The target was RcdA, the regulator of CtrA degradation from Sphingomonadales, in a sequence that may represent one domain of the protein. The site was a mostly helical surface on which hydrophobic side chains lay among glutamates and arginines.

Target sequence: MKSSVSLDRSLHRRLVDGLYIEAMVMADEARSYFDAPETQDFGADDPLRRVAFACESLKVTTRLMHVIAWLLSQRAWQRGEIADAELADEKHRLGHAAPTDAAVSEGFPFSIRALVEGSQELYDRVARLQDRLDRMMRLPAPGEDNPAHALMNRLSSAF

Starting nanobody (VHH): EVQLVESGGGVVQPGGSLRLSCAASGFTFSDFTMYWYRQAAGIERELIASISDSGTTVYVDSVKGRFTISRDNSENTMYLQMNSLRAEDTGLYYCAAIGLDDGPSDGIYEYWGQGTLVTVSS

The two are predicted to dock like this:
Amino acid sequence: MKSSVSLDRSLHRRLVDGLYIEAMVMADEARSYFDAPETQDFGADDPLRRVAFACESLKVTTRLMHVIAWLLSQRAWQRGEIADAELADEKHRLGHAAPTDAAVSEGFPFSIRALVEGSQELYDRVARLQDRLDRMMRLPAPGEDNPAHALMNRLSSAF
Amino acid sequence: EVQLVESGGGVVQPGGSLRLSCAASGFTFSDFTMYWYRQAAGIERELIASISDSGTTVYVDSVKGRFTISRDNSENTMYLQMNSLRAEDTGLYYCAAIGLDDGPSDGIYEYWGQGTLVTVSS
């Protein structure tokens, strides 16, 4: 049986800080690219292409906004500004963001395709981190000893 | 066993260039986001660049435009091309792989190299 890797306070801080920098840089690049004159003209003579571009641009922005909000909540929690129980509130959960179909993005300029793919990868990594943290904090199933509660106490005390 | 081994550090004058390498083994390199961190004396390691499994790159402002991260998945190697080096770039440079295990354990994994020293001095 493979041993579970513990998430201590130091690892959580480094992971969240790294993801936050990635998200902020990507958001700045997205803003820059979507405001660029050449992207403003994309699909000008094809209404379906223009709508597809606008939709995918919104999806990128939505993914990054939800990722950033989640990471800020994680940092606030680490600083003691958000209680353990409060972190489960919907406003601190990763917001839903629609995925991009690869067939749709293939018609975009390369830099926009890179943002679409990069934002999706980042969103998925954050979603998996949230799921992992949820499992580490779960109470034991009925009838089990309380080793998960002990783990949660150690994790909370490390913050 | 997982190993990350940095190389390419050395002494260089301001304005000079160095290319760092990070050779990886013991895990599926192509599935991980790879990172470069640096540590100046007396401070904590700081992230400076990352490259995702699909090749998406991220740089912090202090190195943007001067450093280029790249990877070669067929060689299990990540690179950092450092140009226009400044005295503040002096430090110990670490490669890292940080990610989530998709396997049965659903673990979070963090792998580090030993670091390679870069000294920028006149």

All structures and outcomes described here were predicted by computation, and none was measured. Residues are numbered sequentially along each chain, without an antibody numbering scheme.

The starting nanobody used its CDR1 and CDR2 loops to meet target Glu22, Glu121 and Arg125, while CDR3 reached several leucines and arginines. Each variant was built from and compared with the baseline, the best design up to that point.

## Variant 1: position 35

Serine in place of Tyr35 in CDR1 gave a poorer predicted binder. The tyrosine had hydrogen-bonded to target Glu22 and Arg125, a span probably beyond the reach of serine. The variant could not be placed reliably on the target, and Tyr35 stayed.

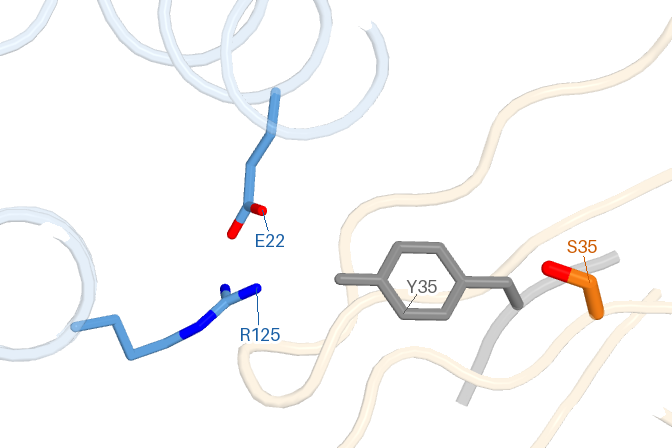
Serine (orange) in place of binder Tyr35 (gray), with target Glu22 and Arg125 in blue. The close-ups each come from a single predicted structure, whose polar contacts are dashed; the text follows the consensus of the predictions, so the two can differ.

## Variant 2: positions 54 and 107

With glycine in place of Ser54 in CDR2 and arginine in place of Gly107 in CDR3, computed binding went up sharply. Position 54 gave up its hydrogen bond to target Glu121. However, position 107, previously only brushing target Arg132, made a backbone hydrogen bond to it, and binder Asp106 gained packing and a salt bridge with the same arginine. Closer engagement of CDR3 may have outweighed the loss, though neither mutation could be credited alone. Both entered the baseline.

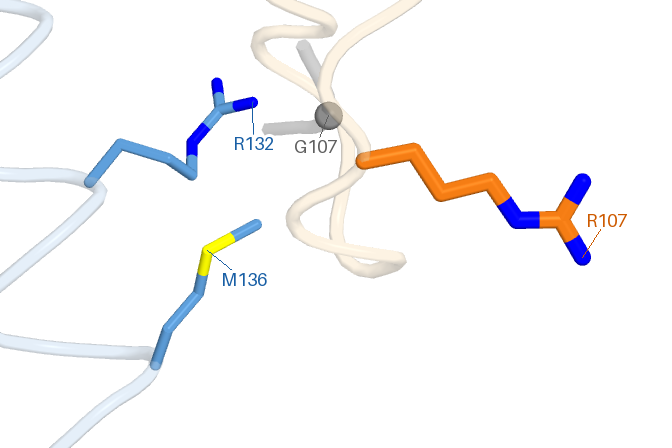
Arginine in place of binder Gly107, with target Arg132 and Met136.

## Variant 3: positions 50 and 56

Tyrosine in place of Ser50 and histidine in place of Thr56, both in CDR2, were strongly disfavored by the calculation. Ser50 had grazed target Glu22, while Thr56 had rested against target Gly118 and hydrogen-bonded to Glu121. No dependable pose emerged, perhaps because two rings crowded a space suited to small residues. Neither mutation was kept.

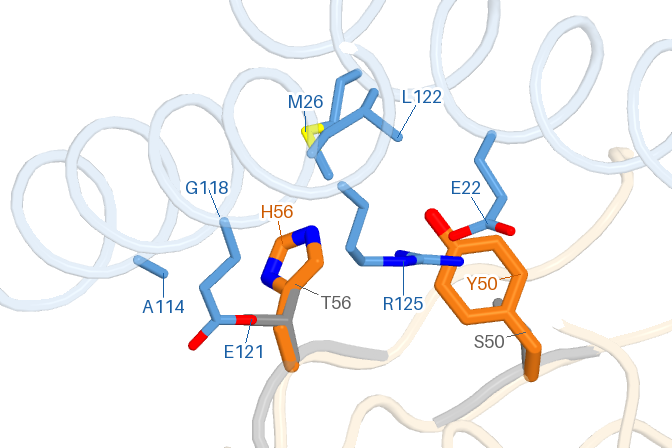
Tyrosine and histidine in place of binder Ser50 and Thr56, overlaid on the earlier pose near target Glu22, Gly118 and Glu121.

## Variant 4: positions 101 and 107

Predicted affinity was higher with proline in place of Asp101 and glycine in place of Arg107, and this CDR3 pair became the new baseline. The restored glycine kept the backbone hydrogen bond to target Arg132, so that bond did not require an arginine at 107. Position 101 lost its own backbone bond to Arg132, and binder Asp106 lost its salt bridge there, while binder Thr33 gained a hydrogen bond to target Arg125. These contacts did not readily explain the gain; proline may have stiffened the loop in a useful shape.

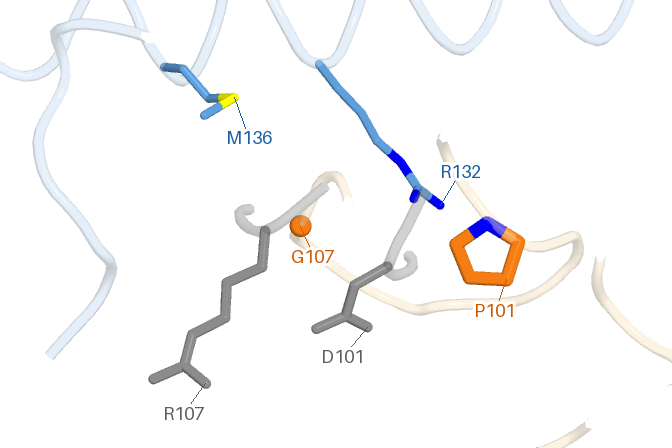
Proline and glycine in place of binder Asp101 and Arg107, with target Arg132 and Met136.

## Variant 5: positions 58 and 110

A variant with arginine in place of both Val58 in CDR2 and Glu110 in CDR3 scored far below the baseline and was dropped. Val58 had packed against target Glu22 and Val25, and Glu110 had lain on target Leu11 while pairing with Arg14. The nanobody now adopted another pose, with salt bridges from Arg58 to target Glu121 and from Arg110 to target Asp28. Arg58 also sat near the like charge of target Arg125. The new ion pairs apparently could not replace the original fit.

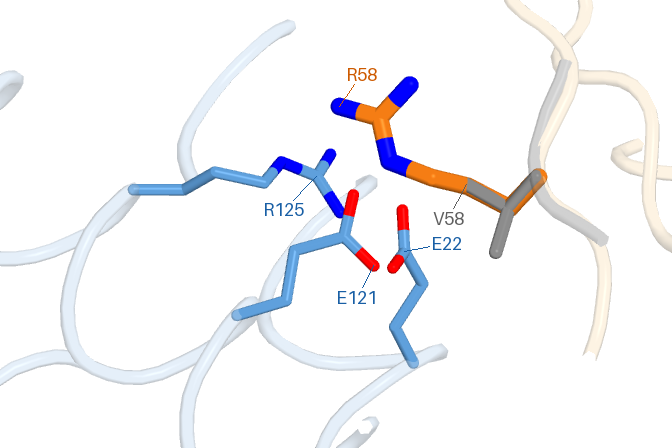
Arginine in place of binder Val58 near target Glu22, Glu121 and Arg125, with the old binder overlaid on the new pose.

## Variant 6: positions 50 and 54

Computed binding went down steeply with glutamate in place of Ser50 and aspartate in place of Gly54. The original CDR2 residues had lightly touched target Glu22 and Glu121, so the added acids plausibly met repulsion. In the altered pose, Glu50 paired with target Arg14 and Asp54 found no consistent partner. The baseline stood.

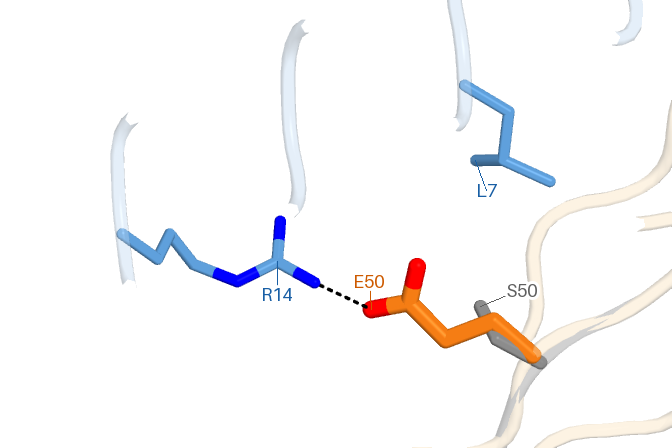
Glutamate in place of binder Ser50 near target Leu7 and Arg14, with the old binder overlaid on the new pose.

## Variant 7: positions 35 and 105

Histidine in place of Tyr35 in CDR1, together with glutamine in place of Ser105 in CDR3, lowered predicted affinity, and neither was retained. Histidine only skimmed target Glu22, losing the tyrosine's hydrogen bonds, whereas position 105 remained marginal to target Arg132. Binder Asp106 regained its salt bridge with Arg132, but binder Leu100 came away from target Leu129. The shorter ring at 35 seemed the likelier cause.

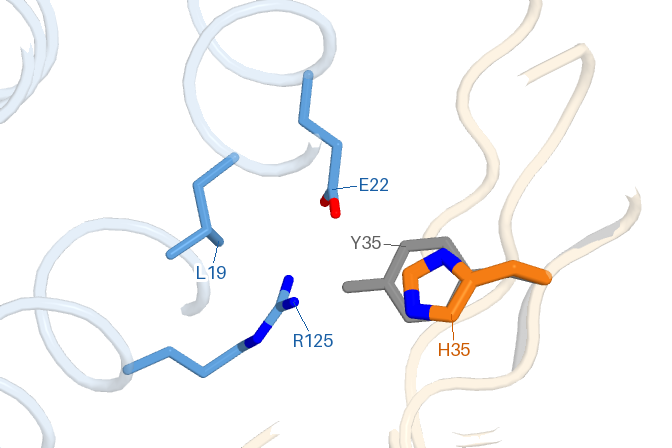
Histidine in place of binder Tyr35, with target Leu19, Glu22 and Arg125.

## Variant 8: position 50

The calculation disfavored asparagine in place of Ser50 in CDR2, so serine remained. Asparagine turned a slight contact with target Glu22 into packing and a hydrogen bond. Elsewhere, binder Thr33 lost its bond to target Arg125, and binder Leu47 and Ile108 lost packing against target Gly18 and Leu129, respectively. The larger side chain appeared to gain its local contact at the expense of the wider fit.

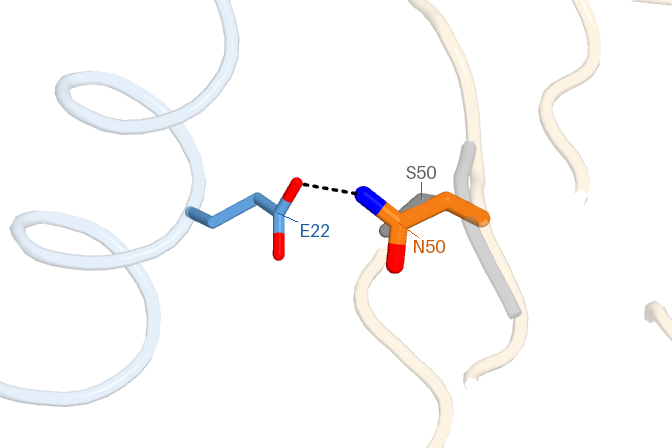
Asparagine in place of binder Ser50, with target Glu22.

## Variant 9: position 98

Tyrosine in place of Ile98 in CDR3 made a better predicted binder and was carried forward. Both side chains packed against target Leu15. The differences lay farther along the loop, where binder Leu100 gained a backbone hydrogen bond and Asp102 a salt bridge, both to target Arg132. The aromatic ring may have preserved the hydrophobic contact while seating the loop more favorably.

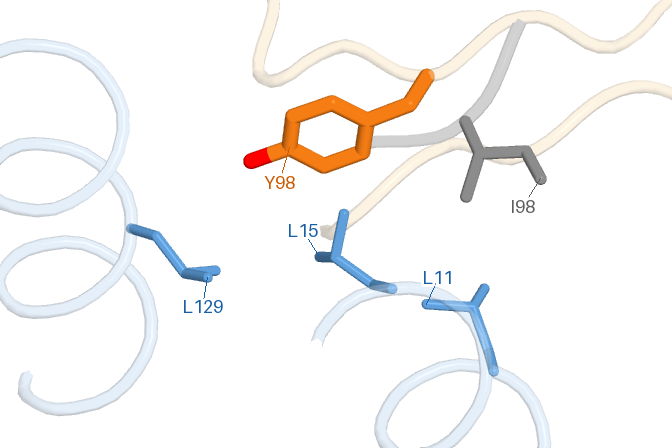
Tyrosine in place of binder Ile98, with target Leu11, Leu15 and Leu129.

## Variant 10: positions 54 and 110

With aspartate in place of Gly54 in CDR2 and isoleucine in place of Glu110 in CDR3, predicted affinity was much lower, and the pair was discarded. The pose was too uncertain to assign contacts. In the baseline arrangement, aspartate would have approached the like charge of target Glu121, and isoleucine could not have kept the salt bridge to target Arg14. Either might have contributed.

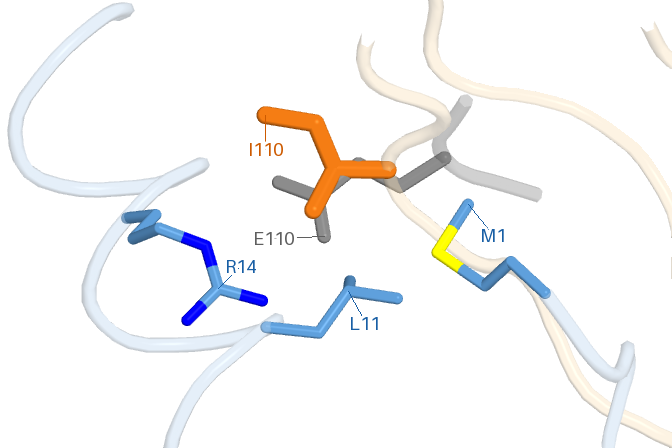
Isoleucine in place of binder Glu110, overlaid on the earlier pose near target Leu11 and Arg14.

## Variant 11: positions 35 and 56

Tryptophan in place of Tyr35 in CDR1 and valine in place of Thr56 in CDR2 left computed binding about unchanged, and were not adopted. Tryptophan kept a hydrogen bond to target Glu22, lost that to Arg125, and added packing against Leu15 and Gly18. Valine stayed on target Gly118 but exchanged the hydrogen bond to Glu121 for packing, and binder Ser50 settled against target Glu22. Added packing may have balanced the lost polar contacts.

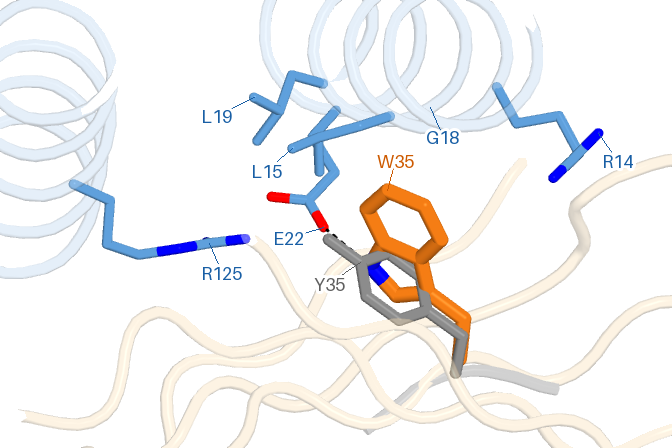
Tryptophan in place of binder Tyr35, with target Leu15, Gly18, Glu22 and Arg125.

## Variant 12: positions 58 and 105

The combination of leucine in place of Val58 in CDR2 and tyrosine in place of Ser105 in CDR3 scored below the baseline and was set aside. Leucine retained contact with target Glu22 and Val25 and also reached Met26, while tyrosine firmed up a glancing contact with target Val5. However, binder Asp102 lost its salt bridge to target Arg132, which may have mattered more.

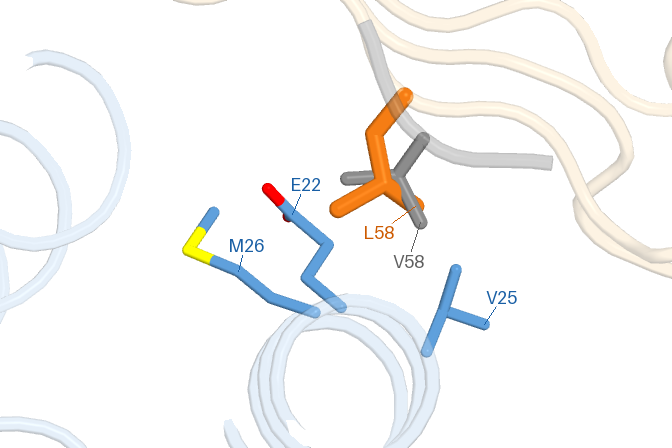
Leucine in place of binder Val58, with target Glu22, Val25 and Met26.

## Variant 13: positions 59 and 109

Predicted affinity was essentially level with phenylalanine in place of both Tyr59 in CDR2 and Tyr109 in CDR3. Position 59 still just reached target Val25, and position 109, previously without a stable contact, brushed target Ser3 and Ser4. Neither hydroxyl seemed important to the interface, and the baseline kept its tyrosines.

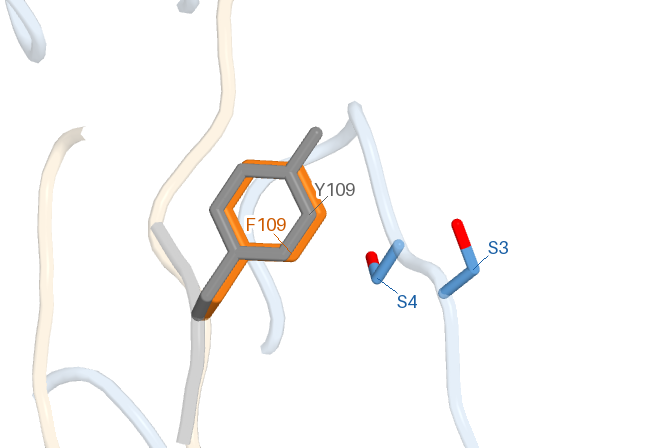
Phenylalanine in place of binder Tyr109, with target Ser3 and Ser4.

## Variant 14: positions 98 and 107

Leucine in place of Tyr98 and phenylalanine in place of Gly107, both in CDR3, produced a far poorer predicted binder. Leucine still lay against target Leu15, and phenylalanine kept the backbone bond to target Arg132 while reaching Val5. Binder Ser105 and Ile108 gained contacts with Arg132, but the bonds to it from binder Leu100 and Asp102 disappeared, as did a hydrogen bond from binder Ser50 to target Glu22. This was consistent with Tyr98 supporting the loop, although bulk at 107 could also have disturbed it. The baseline was retained.

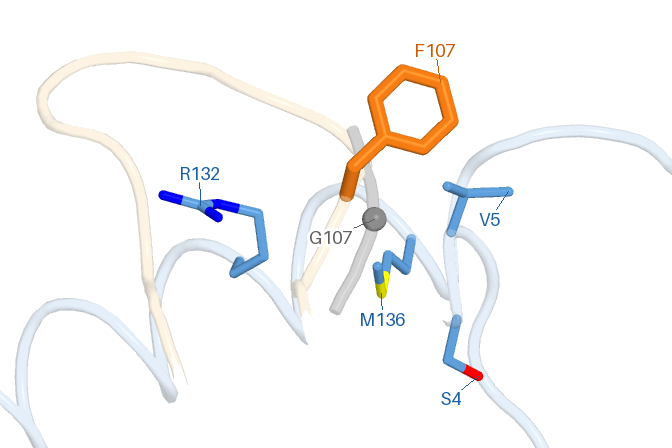
Phenylalanine in place of binder Gly107, with target Val5, Arg132 and Met136.

## Variant 15: positions 101 and 110

Aspartate in place of both Pro101 and Glu110 in CDR3 sent computed binding sharply down, and neither mutation was kept. Asp110 preserved the contacts with target Leu11 and Arg14. At target Arg132, which proline had scarcely touched, Asp101 gained a backbone hydrogen bond and binder Ile108 gained packing, while binder Leu100 lost its backbone bond. These modest exchanges did not account for so large a drop.

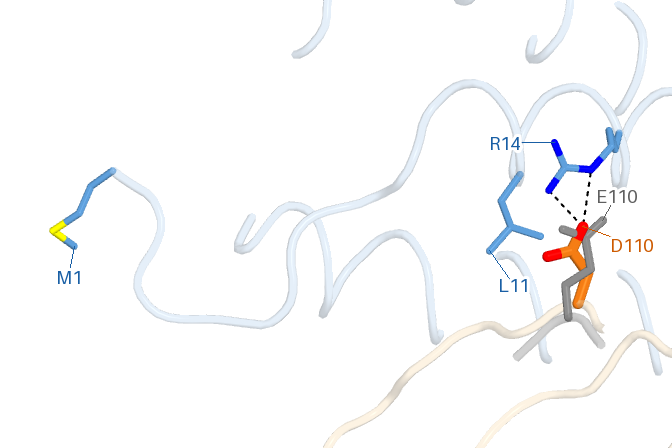
Aspartate in place of binder Glu110, with target Leu11 and Arg14.

## The resulting design

The best design was variant 9, which scored far above the starting nanobody in predicted binding. It carried glycine in place of Ser54, tyrosine in place of Ile98 and proline in place of Asp101.

Final sequence: EVQLVESGGGVVQPGGSLRLSCAASGFTFSDFTMYWYRQAAGIERELIASISDGGTTVYVDSVKGRFTISRDNSENTMYLQMNSLRAEDTGLYYCAAYGLPDGPSDGIYEYWGQGTLVTVSS

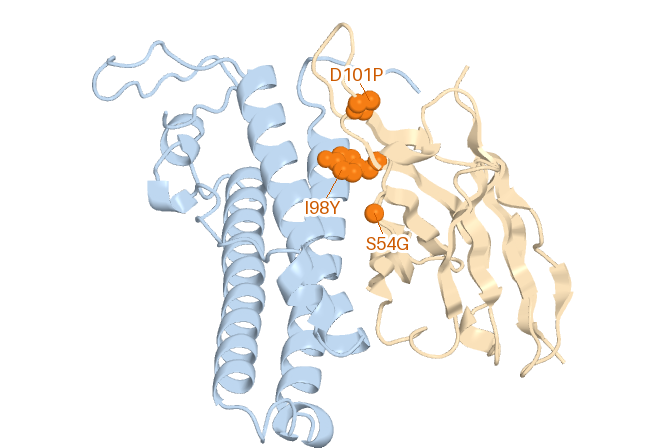
The final complex, with the target pale blue, the binder pale orange and the side chains that differ from the start as orange spheres.

## What the target asked of a binder

The predictions favored a CDR3 that combined hydrophobic packing with acidic partners for the target's arginines. Binder Tyr98, Leu100 and Ile108 covered target Leu11, Leu15, Leu129, Leu133 and Met136. Binder Asp102, Asp106 and Glu110 paired with target Arg132, Arg135 and Arg14, respectively, and backbone hydrogen bonds further held Arg132. Proline at 101 and glycine at 107 were favored together in this loop.

Facing target Glu22, Glu121 and Arg125, the calculation preferred a large hydrogen-bonding aromatic at binder position 35, serine at 50, and compact residues at 54, 56 and 58. It disfavored shortening residue 35 or enlarging residue 50. Variants with aspartate at 54 or any tested replacement of Glu110 also fared much worse, although each carried a second mutation. A new local contact was a poor guide to predicted affinity when the surrounding interface was disturbed.